Side-chain changes in an antibody Fv against a Bacillaceae thiamine-binding protein

We start from an antibody Fv whose heavy-chain (HC) and light-chain (LC) loops sit across a mostly helical face of the target, a thiamine-binding protein domain-containing protein from Bacillaceae. Every structure here is computed, and every effect on binding is judged from those models rather than measured.

Our starting design: VH: EVQLVQSGAEVKKPGESLKISCKGSGYKYTIYEIGWVRQMPGKGLEWMGMIFVNHGLIRYSPSFQGQVTISADKSITTAYLQWSSLKASDTAMYYCARDGWGGDDEYFSPWGQGTLVTVSS VL: DIVMTQTPLSSPVTLGQPASISCRSSQSILGVTGINYLSWLQQRPGQPPRLLIYKASNRASGVPDRFSGSGAGTDFTLKISRVEAEDVGVYYCMQDTRAPVTFGGGTKVEIK

Our target: MSTVLAGIQLLPNLKEDHTGGMIDHSLQLVEKSGLRYEVGPLETVVEGDLDSVMSLIQSIQEDAIQTGADELLSHVKIHYRKDGVSFEDKK

The predicted pose of the binder on its target:
Amino acid sequence: MSTVLAGIQLLPNLKEDHTGGMIDHSLQLVEKSGLRYEVGPLETVVEGDLDSVMSLIQSIQEDAIQTGADELLSHVKIHYRKDGVSFEDKK
Amino acid sequence: EVQLVQSGAEVKKPGESLKISCKGSGYKYTIYEIGWVRQMPGKGLEWMGMIFVNHGLIRYSPSFQGQVTISADKSITTAYLQWSSLKASDTAMYYCARDGWGGDDEYFSPWGQGTLVTVSS
Amino acid sequence: DIVMTQTPLSSPVTLGQPASISCRSSQSILGVTGINYLSWLQQRPGQPPRLLIYKASNRASGVPDRFSGSGAGTDFTLKISRVEAEDVGVYYCMQDTRAPVTFGGGTKVEIK
Repeated sequence: MSTVLAGIQLLPNLKEDHTGGMIDHSLQLVEKSGLRYEVGPLETVVEGDLDSVMSLIQSIQEDAIQTGADELLSHVKIHYRKDGVSFEDKK
Repeated sequence: EVQLVQSGAEVKKPGESLKISCKGSGYKYTIYEIGWVRQMPGKGLEWMGMIFVNHGLIRYSPSFQGQVTISADKSITTAYLQWSSLKASDTAMYYCARDGWGGDDEYFSPWGQGTLVTVSS
Repeated sequence: DIVMTQTPLSSPVTLGQPASISCRSSQSILGVTGINYLSWLQQRPGQPPRLLIYKASNRASGVPDRFSGSGAGTDFTLKISRVEAEDVGVYYCMQDTRAPVTFGGGTKVEIK
């Protein structure tokens, strides 16, 4: 149950990005998820087990479509190690 | 119309297992999470945790982590709350509530009707 | 965990008079998007909770306009401009900005 880091940036066709490459509703889902996260200038990074992170990414994309986007380009980078990756590893 | 219908009242003995259900219907929005809330007799509300029914992300309150299991069957839009071994202190009303964005930005709405669980010898 | 503290614990009110309920959080519940995810719930005797107010000040569908919410950050208020007999029950604030979701202890509104 290795911890991963995922960098997430959403590019919706109808909505302006707000903070950290995220639509406001989607960023609230990240905050509400309880996963550790960091809002960067171009993307939001989350830390969690792979299943939780992938489920959150799915929720974020579905939320963006339901809140008005006709299409969405998602850029997702996942750092996955057999024995885990954390924010502390990147500092 | 979005509705949450819970399974019926339960009378159990200490040490028995139990699984109660919350079935959602009328749902048109893709983000679908169900929160579980305990209300002990004469007391306030306590959040137990939640599940995103469509993809299975689960979050527990620290107070309930390891005490209950939250699960779902997305094919029938049903969430579950389960105890492996009930205690008398589990006697309470248990509510489910939809905690997600139905496109109108409301949260914790609607609520199920509640499931009364009574645990006694 | 964010602790939500409600005052008063009990609010006996003369029919037709206003009621005011305070909710204070142990830390700001302003979300990263600039929204306070503070809700007010009403629980009438023998009934499940019902959403009254969301995002601090937005009235939920079907909620009469005598109910209003205000506040930001850590201090929030629910007001009932003229209490009616059907308003008897327990009122809870809750925050849904950050897990775990937490509730205030409740305020019982009753007709005196």

Numbering runs sequentially along each chain. Binder residues carry HC or LC, and all others belong to the target. Lys32 forms salt bridges with HC Glu33, HC Asp99 and LC Asp96, while neighbouring Glu31 pairs with LC Arg98. HC Trp101 lies across His25, Gln28 and Leu29, and CDR-H2 faces the helical stretch from Ser52 to Ser59. Each variant is made from, and compared with, the best design so far, which we call the template.

Variant 1. We begin with HC p.Arg59Asn, in CDR-H2, where the arginine lies against Ser33 and Leu35 and hydrogen-bonds to the Ser33 backbone. Relative to the template, the change is likely detrimental to binding. The model cannot place this variant reliably; perhaps asparagine is too short to reach that backbone.

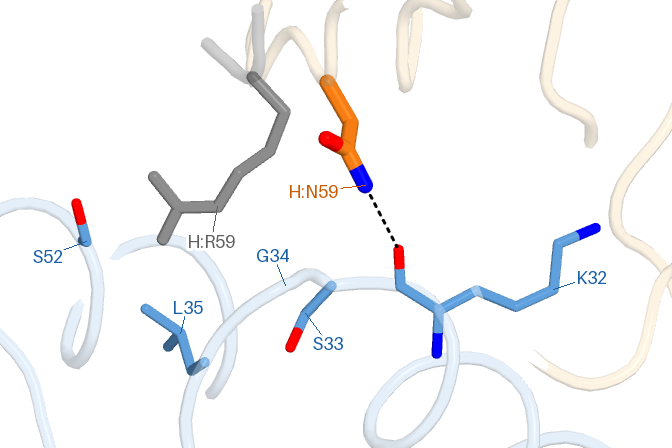
HC p.Arg59Asn is shown with the old side chain gray, the new one orange, and target residues including Ser33, Gly34 and Leu35 blue. In every panel, a dashed line is a polar contact in that particular model; the text follows the consensus of the predictions, so the two can differ.

Variant 2. Consider HC p.His55Ser + HC p.Leu57Phe, both in CDR-H2. The histidine touches target Ser55 and Gln58 and hydrogen-bonds to Ser59, while the leucine touches Ser52. This variant is predicted to bind more strongly, and it becomes the template. HC Ser55 keeps the histidine's partners and adds backbone-mediated hydrogen bonds with target Ser55, while HC Phe57 spreads over target Ser33, Ser52, Ser55 and Leu56. A small polar residue beside a broad ring may fit the helices more closely, though this comparison cannot divide the credit.

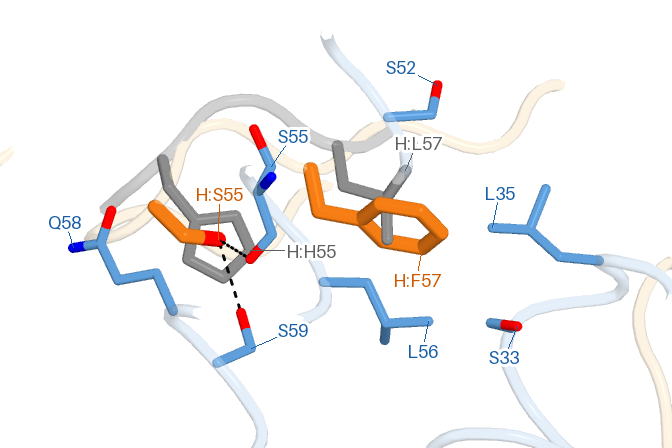
HC p.His55Ser + HC p.Leu57Phe appear with target Ser33, Ser52, Ser55, Leu56, Gln58 and Ser59.

Variant 3. In CDR-L3, LC p.Arg98Phe replaces the arginine that rests against Glu31 and forms a salt bridge with it. The binder bearing this change is expected to engage the target far less tightly than the template. No dependable arrangement emerges, plausibly because an uncharged ring cannot partner the glutamate's charge.

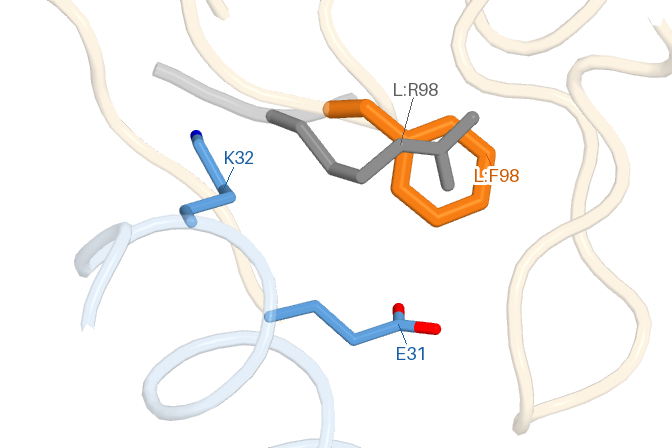
LC p.Arg98Phe is drawn beside target Glu31 and Lys32.

Variant 4. HC p.Gly100Ser changes a CDR-H3 glycine that only grazes Lys32. In predicted binding, this leaves the binder about level with the template, which we keep. The serine has a backbone hydrogen bond to Lys32, and LC Tyr37 gains a hydrogen bond to Gln28, but LC Asp96 loses its packing against Lys32. These small shifts may cancel.

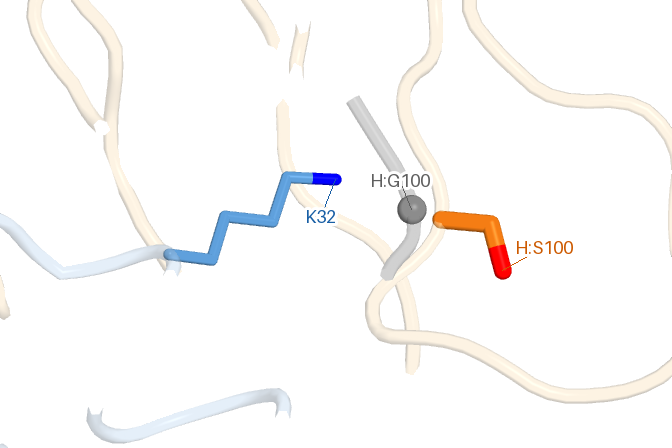
HC p.Gly100Ser is shown with target Lys32.

Variant 5. HC p.Ser55Thr adds a methyl group to the serine that touches Gln58 and hydrogen-bonds with target Ser55 and Ser59. The change is likely to weaken binding in our model. Threonine holds on to Gln58 and Ser59 but loses target Ser55, suggesting that its branch hinders a close approach to the helix.

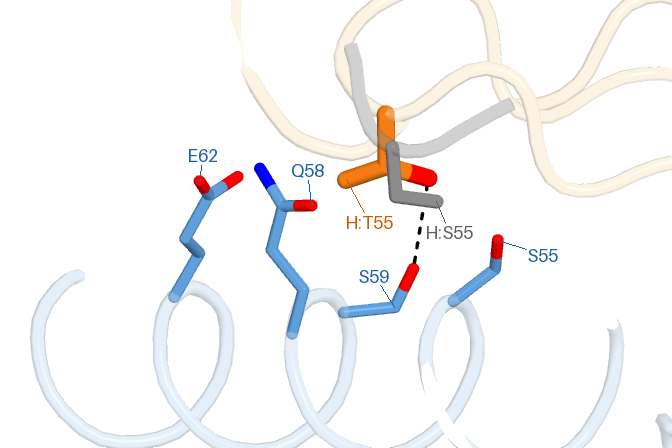
HC p.Ser55Thr appears with target Ser55, Gln58, Ser59 and Glu62.

Variant 6. Staying in CDR-H2, HC p.Phe52Met replaces a ring that leans on Leu29 and Ser59. The variant is computed to bind more strongly than the template, so we carry it forward. Methionine only brushes Leu56 and Ser59, so the contacts do not explain the gain. Possibly a flexible side chain lets its neighbours settle better.

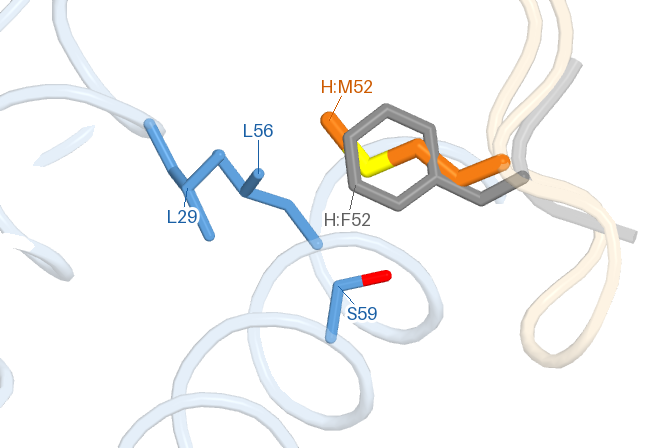
HC p.Phe52Met is drawn with target Leu29, Leu56 and Ser59.

Variant 7. Now take HC p.Phe57Leu + LC p.Thr33Ser. The phenylalanine covers target Ser33, Leu35, Ser52, Ser55 and Leu56, and the CDR-L1 threonine touches Asp24. This binder is modelled to engage the target far less tightly than the template. LC Ser33 still meets Asp24, but HC Leu57 reaches only target Ser52 and Ser55, and HC Ser55 loses its bond to the helix backbone. We may suspect the missing ring, although the changes come together.

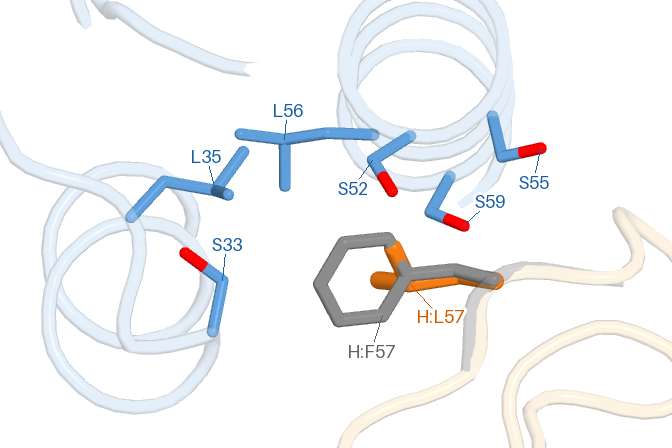
HC p.Phe57Leu is shown among target Ser33, Leu35, Ser52, Ser55 and Leu56.

Variant 8. HC p.Glu33Arg + HC p.Asn54Asp alters the CDR-H1 glutamate paired with Lys32 and a CDR-H2 asparagine that skims Gln58 and Glu62. In predicted binding, the pair makes the binder far inferior to the template, and its position on the target is uncertain. Either change could bring repulsion, with arginine facing Lys32 or aspartate approaching Glu62.

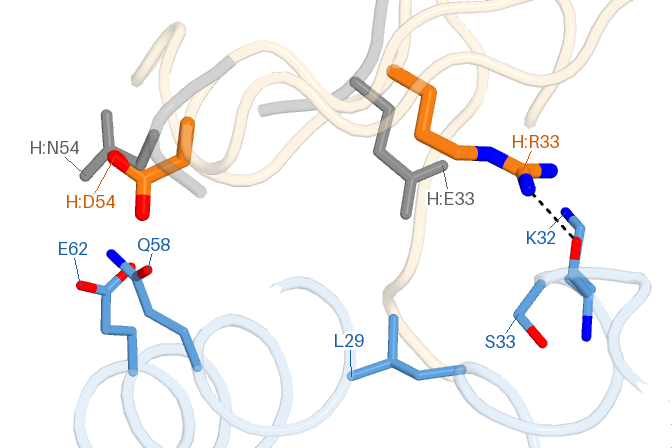
HC p.Glu33Arg + HC p.Asn54Asp appear with target Lys32, Gln58 and Glu62.

Variant 9. In HC p.Ile31Val + LC p.Thr97Tyr, the CDR-H1 isoleucine sits against Glu62 and Gln66, while the CDR-L3 threonine lightly meets Glu31 and Lys32. The combination is predicted to be very detrimental to binding, and gives no trustworthy complex. Valine may give up packing, or tyrosine may crowd the region around Lys32; we cannot tell which.

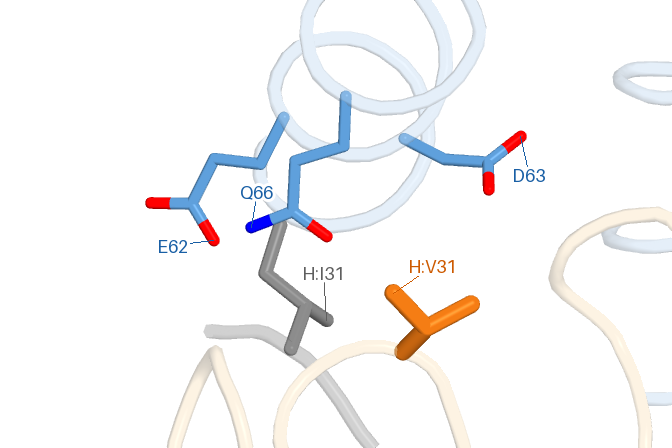
HC p.Ile31Val is drawn beside target Glu62, Asp63 and Gln66.

Variant 10. HC p.Arg59Tyr + LC p.Arg98Tyr exchanges the arginine now resting on Gly34 and the one paired with Glu31. The variant is expected to bind far less strongly than the template, and the model finds no convincing placement. Losing the Glu31 salt bridge could be enough, as variant 3 suggests, but both changes may contribute.

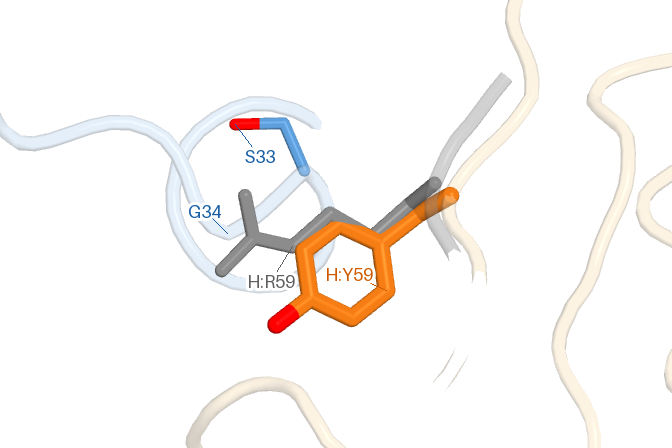
HC p.Arg59Tyr is shown with target Ser33 and Gly34.

Variant 11. HC p.Arg59Leu changes only the arginine against Gly34. The binder bearing it is predicted to engage the target far less tightly than the template. Leucine touches Ser33 instead, while HC Phe57 loses Leu35 and HC Ser55 loses packing and a hydrogen bond with target Ser55. Taken with the asparagine result, this suggests that arginine's length and polar tip help seat the whole loop.

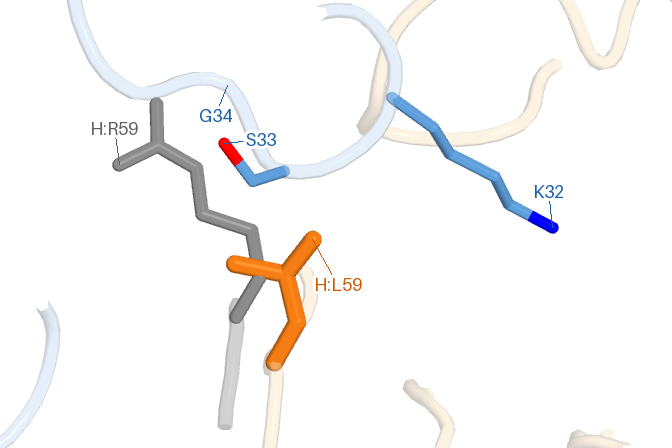
HC p.Arg59Leu appears beside target Lys32, Ser33 and Gly34.

Variant 12. In CDR-H3, HC p.Asp99Gln replaces an aspartate that holds Lys32 through a salt bridge and a backbone hydrogen bond. This presumably makes the binder inferior to the template, going by its computed binding. Glutamine finds no lasting target contact, and LC Ala99 loses its backbone bond with Lys32. A neutral amide seems unable to stand in for the charge.

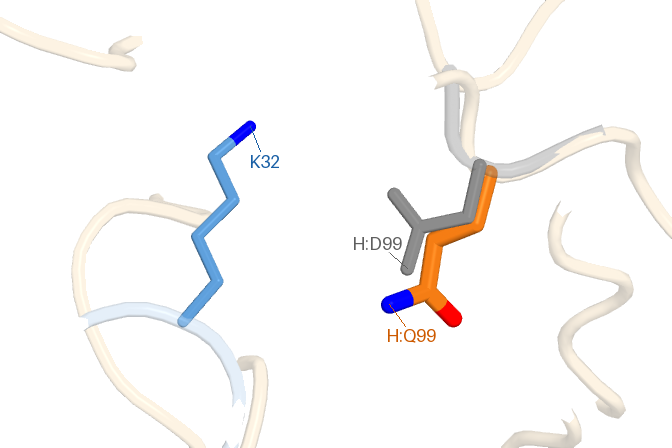
HC p.Asp99Gln is drawn with target Lys32.

Variant 13. HC p.Glu33Ile + LC p.Asp96Gly replaces acidic residues in CDR-H1 and CDR-L3, each touching Lys32 and salt-bridged to it. The pair is predicted to benefit binding, and gives us a new template. HC Ile33 lies against Lys32, and LC Gly96 makes a backbone hydrogen bond to it. Elsewhere, HC Met50 meets Ser33, HC Trp101 hydrogen-bonds to Asp63, and the HC Gly102 backbone bonds to Gln28. Burying charge is costly, so with HC Asp99 still present, the lysine may be better served by neutral neighbours. Neither change is tested alone.

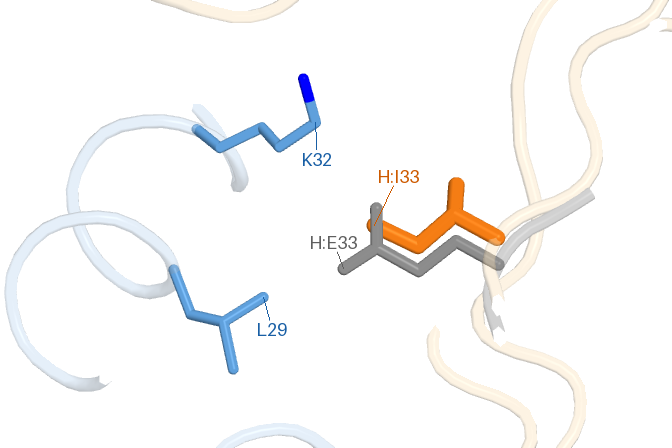
HC p.Glu33Ile is shown with target Leu29 and Lys32.

Variant 14. Next is HC p.Ser55Arg + HC p.Asp99Asn. The serine hydrogen-bonds with target Ser55 and Ser59, and the aspartate pairs with Lys32. This variant is computed to bind far less strongly than the template, with no reliable bound structure. Arginine may be too bulky against the helix, and asparagine removes the lysine's remaining salt bridge; either could be responsible.

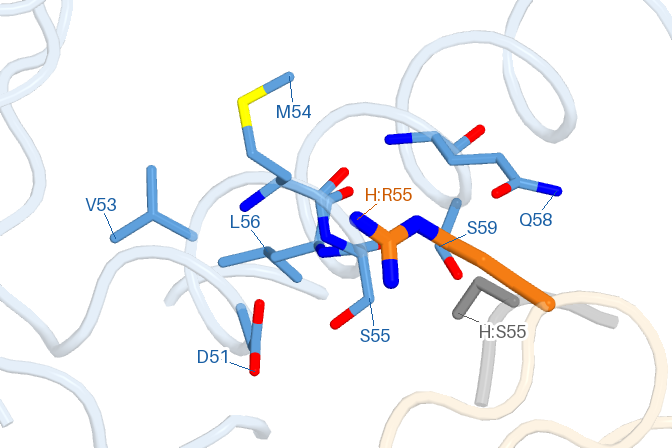
HC p.Ser55Arg is overlaid on the earlier design's pose, near target Met54, Ser55, Gln58 and Ser59.

Variant 15. HC p.Asp99Leu changes just the aspartate salt-bridged to Lys32. The resulting binder is expected to engage the target far less tightly than the template, and its placement is unresolved. Leucine is similar in shape but nonpolar, so, as with glutamine, the lost negative charge is the likely cause.

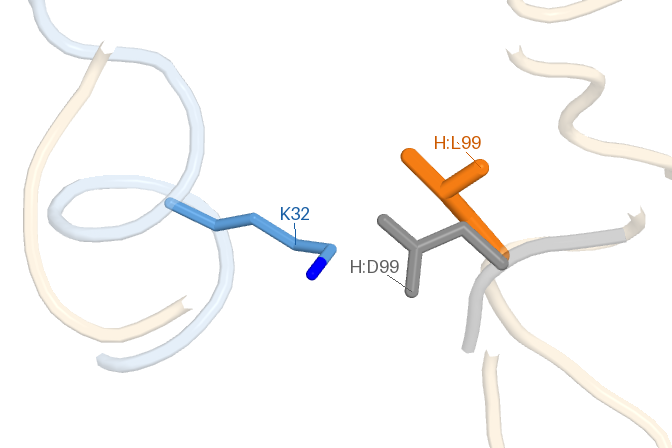
HC p.Asp99Leu is overlaid on the earlier design's pose, beside target Lys32.

Variant 16. Here HC p.Phe57Leu comes alone, replacing the ring that spans target Ser33, Leu35, Ser52, Ser55 and Leu56. In modelled binding, it makes the binder far inferior to the template. Leucine retains only target Ser55 and Leu56, while HC Met52 loses Leu56 and HC Trp101 loses packing against Asp63. With the change isolated, we can infer that the ring's breadth matters for bridging these parts of the target.

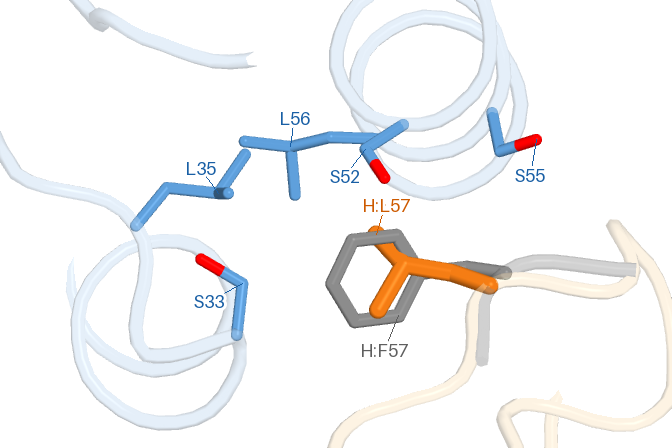
HC p.Phe57Leu appears with target Ser33, Leu35, Ser52, Ser55 and Leu56.

Variant 17. HC p.Ile31Leu moves the branch of a side chain touching Glu62, Asp63 and Gln66. The change is predicted to be roughly neutral for binding, so the template stays. Leucine touches Asp63 and makes a backbone hydrogen bond to Gln66, while Gln28 trades a hydrogen bond with HC Gly102 for one with LC Tyr37. Either isomer apparently fits.

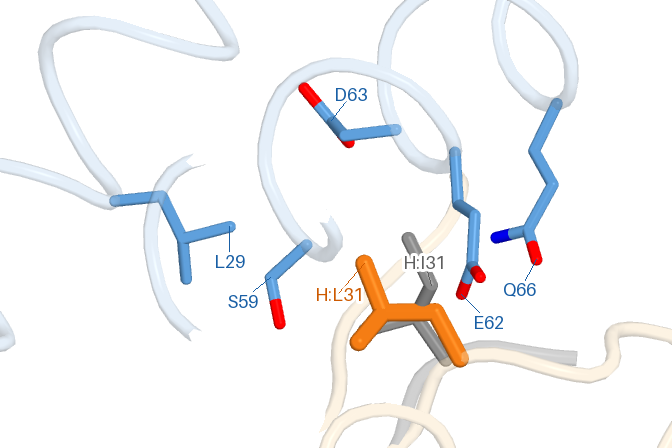
HC p.Ile31Leu is drawn with target Glu62, Asp63 and Gln66.

Our best design overall is variant 13, which differs from the start by HC p.Glu33Ile + HC p.Phe52Met + HC p.His55Ser + HC p.Leu57Phe + LC p.Asp96Gly. It is predicted to bind far better than the starting design, through a confidently modelled interface.

Its sequence: VH: EVQLVQSGAEVKKPGESLKISCKGSGYKYTIYIIGWVRQMPGKGLEWMGMIMVNSGFIRYSPSFQGQVTISADKSITTAYLQWSSLKASDTAMYYCARDGWGGDDEYFSPWGQGTLVTVSS VL: DIVMTQTPLSSPVTLGQPASISCRSSQSILGVTGINYLSWLQQRPGQPPRLLIYKASNRASGVPDRFSGSGAGTDFTLKISRVEAEDVGVYYCMQGTRAPVTFGGGTKVEIK

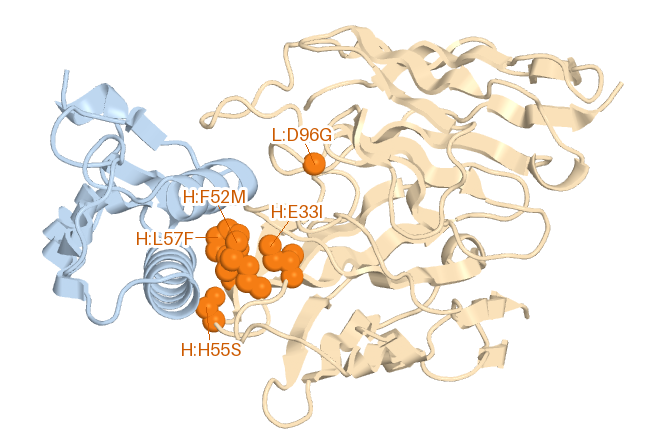
The whole final complex shows the target in pale blue and the binder in pale orange, with side chains that differ from the start as orange spheres.

So what does this target want from a binder? The predictions favor an acid at HC 99 for Lys32 and an arginine at LC 98 for Glu31. Around the lysine, they prefer HC Ile33 and LC Gly96, taken together, to further acids. In CDR-H2, they favor a broad aromatic ring at HC 57, a small unbranched hydrogen-bonding residue at HC 55, methionine over phenylalanine at HC 52, and arginine at HC 59. HC Trp101 covers much helical surface, though no variant tests it, and there is some freedom at HC 31 for isoleucine or leucine and at HC 100 for glycine or serine. The predictions advise against neutralizing HC 99 or LC 98, shrinking HC 57, branching HC 55 or shortening HC 59, and, more tentatively, against placing like charges opposite Lys32 or Glu62.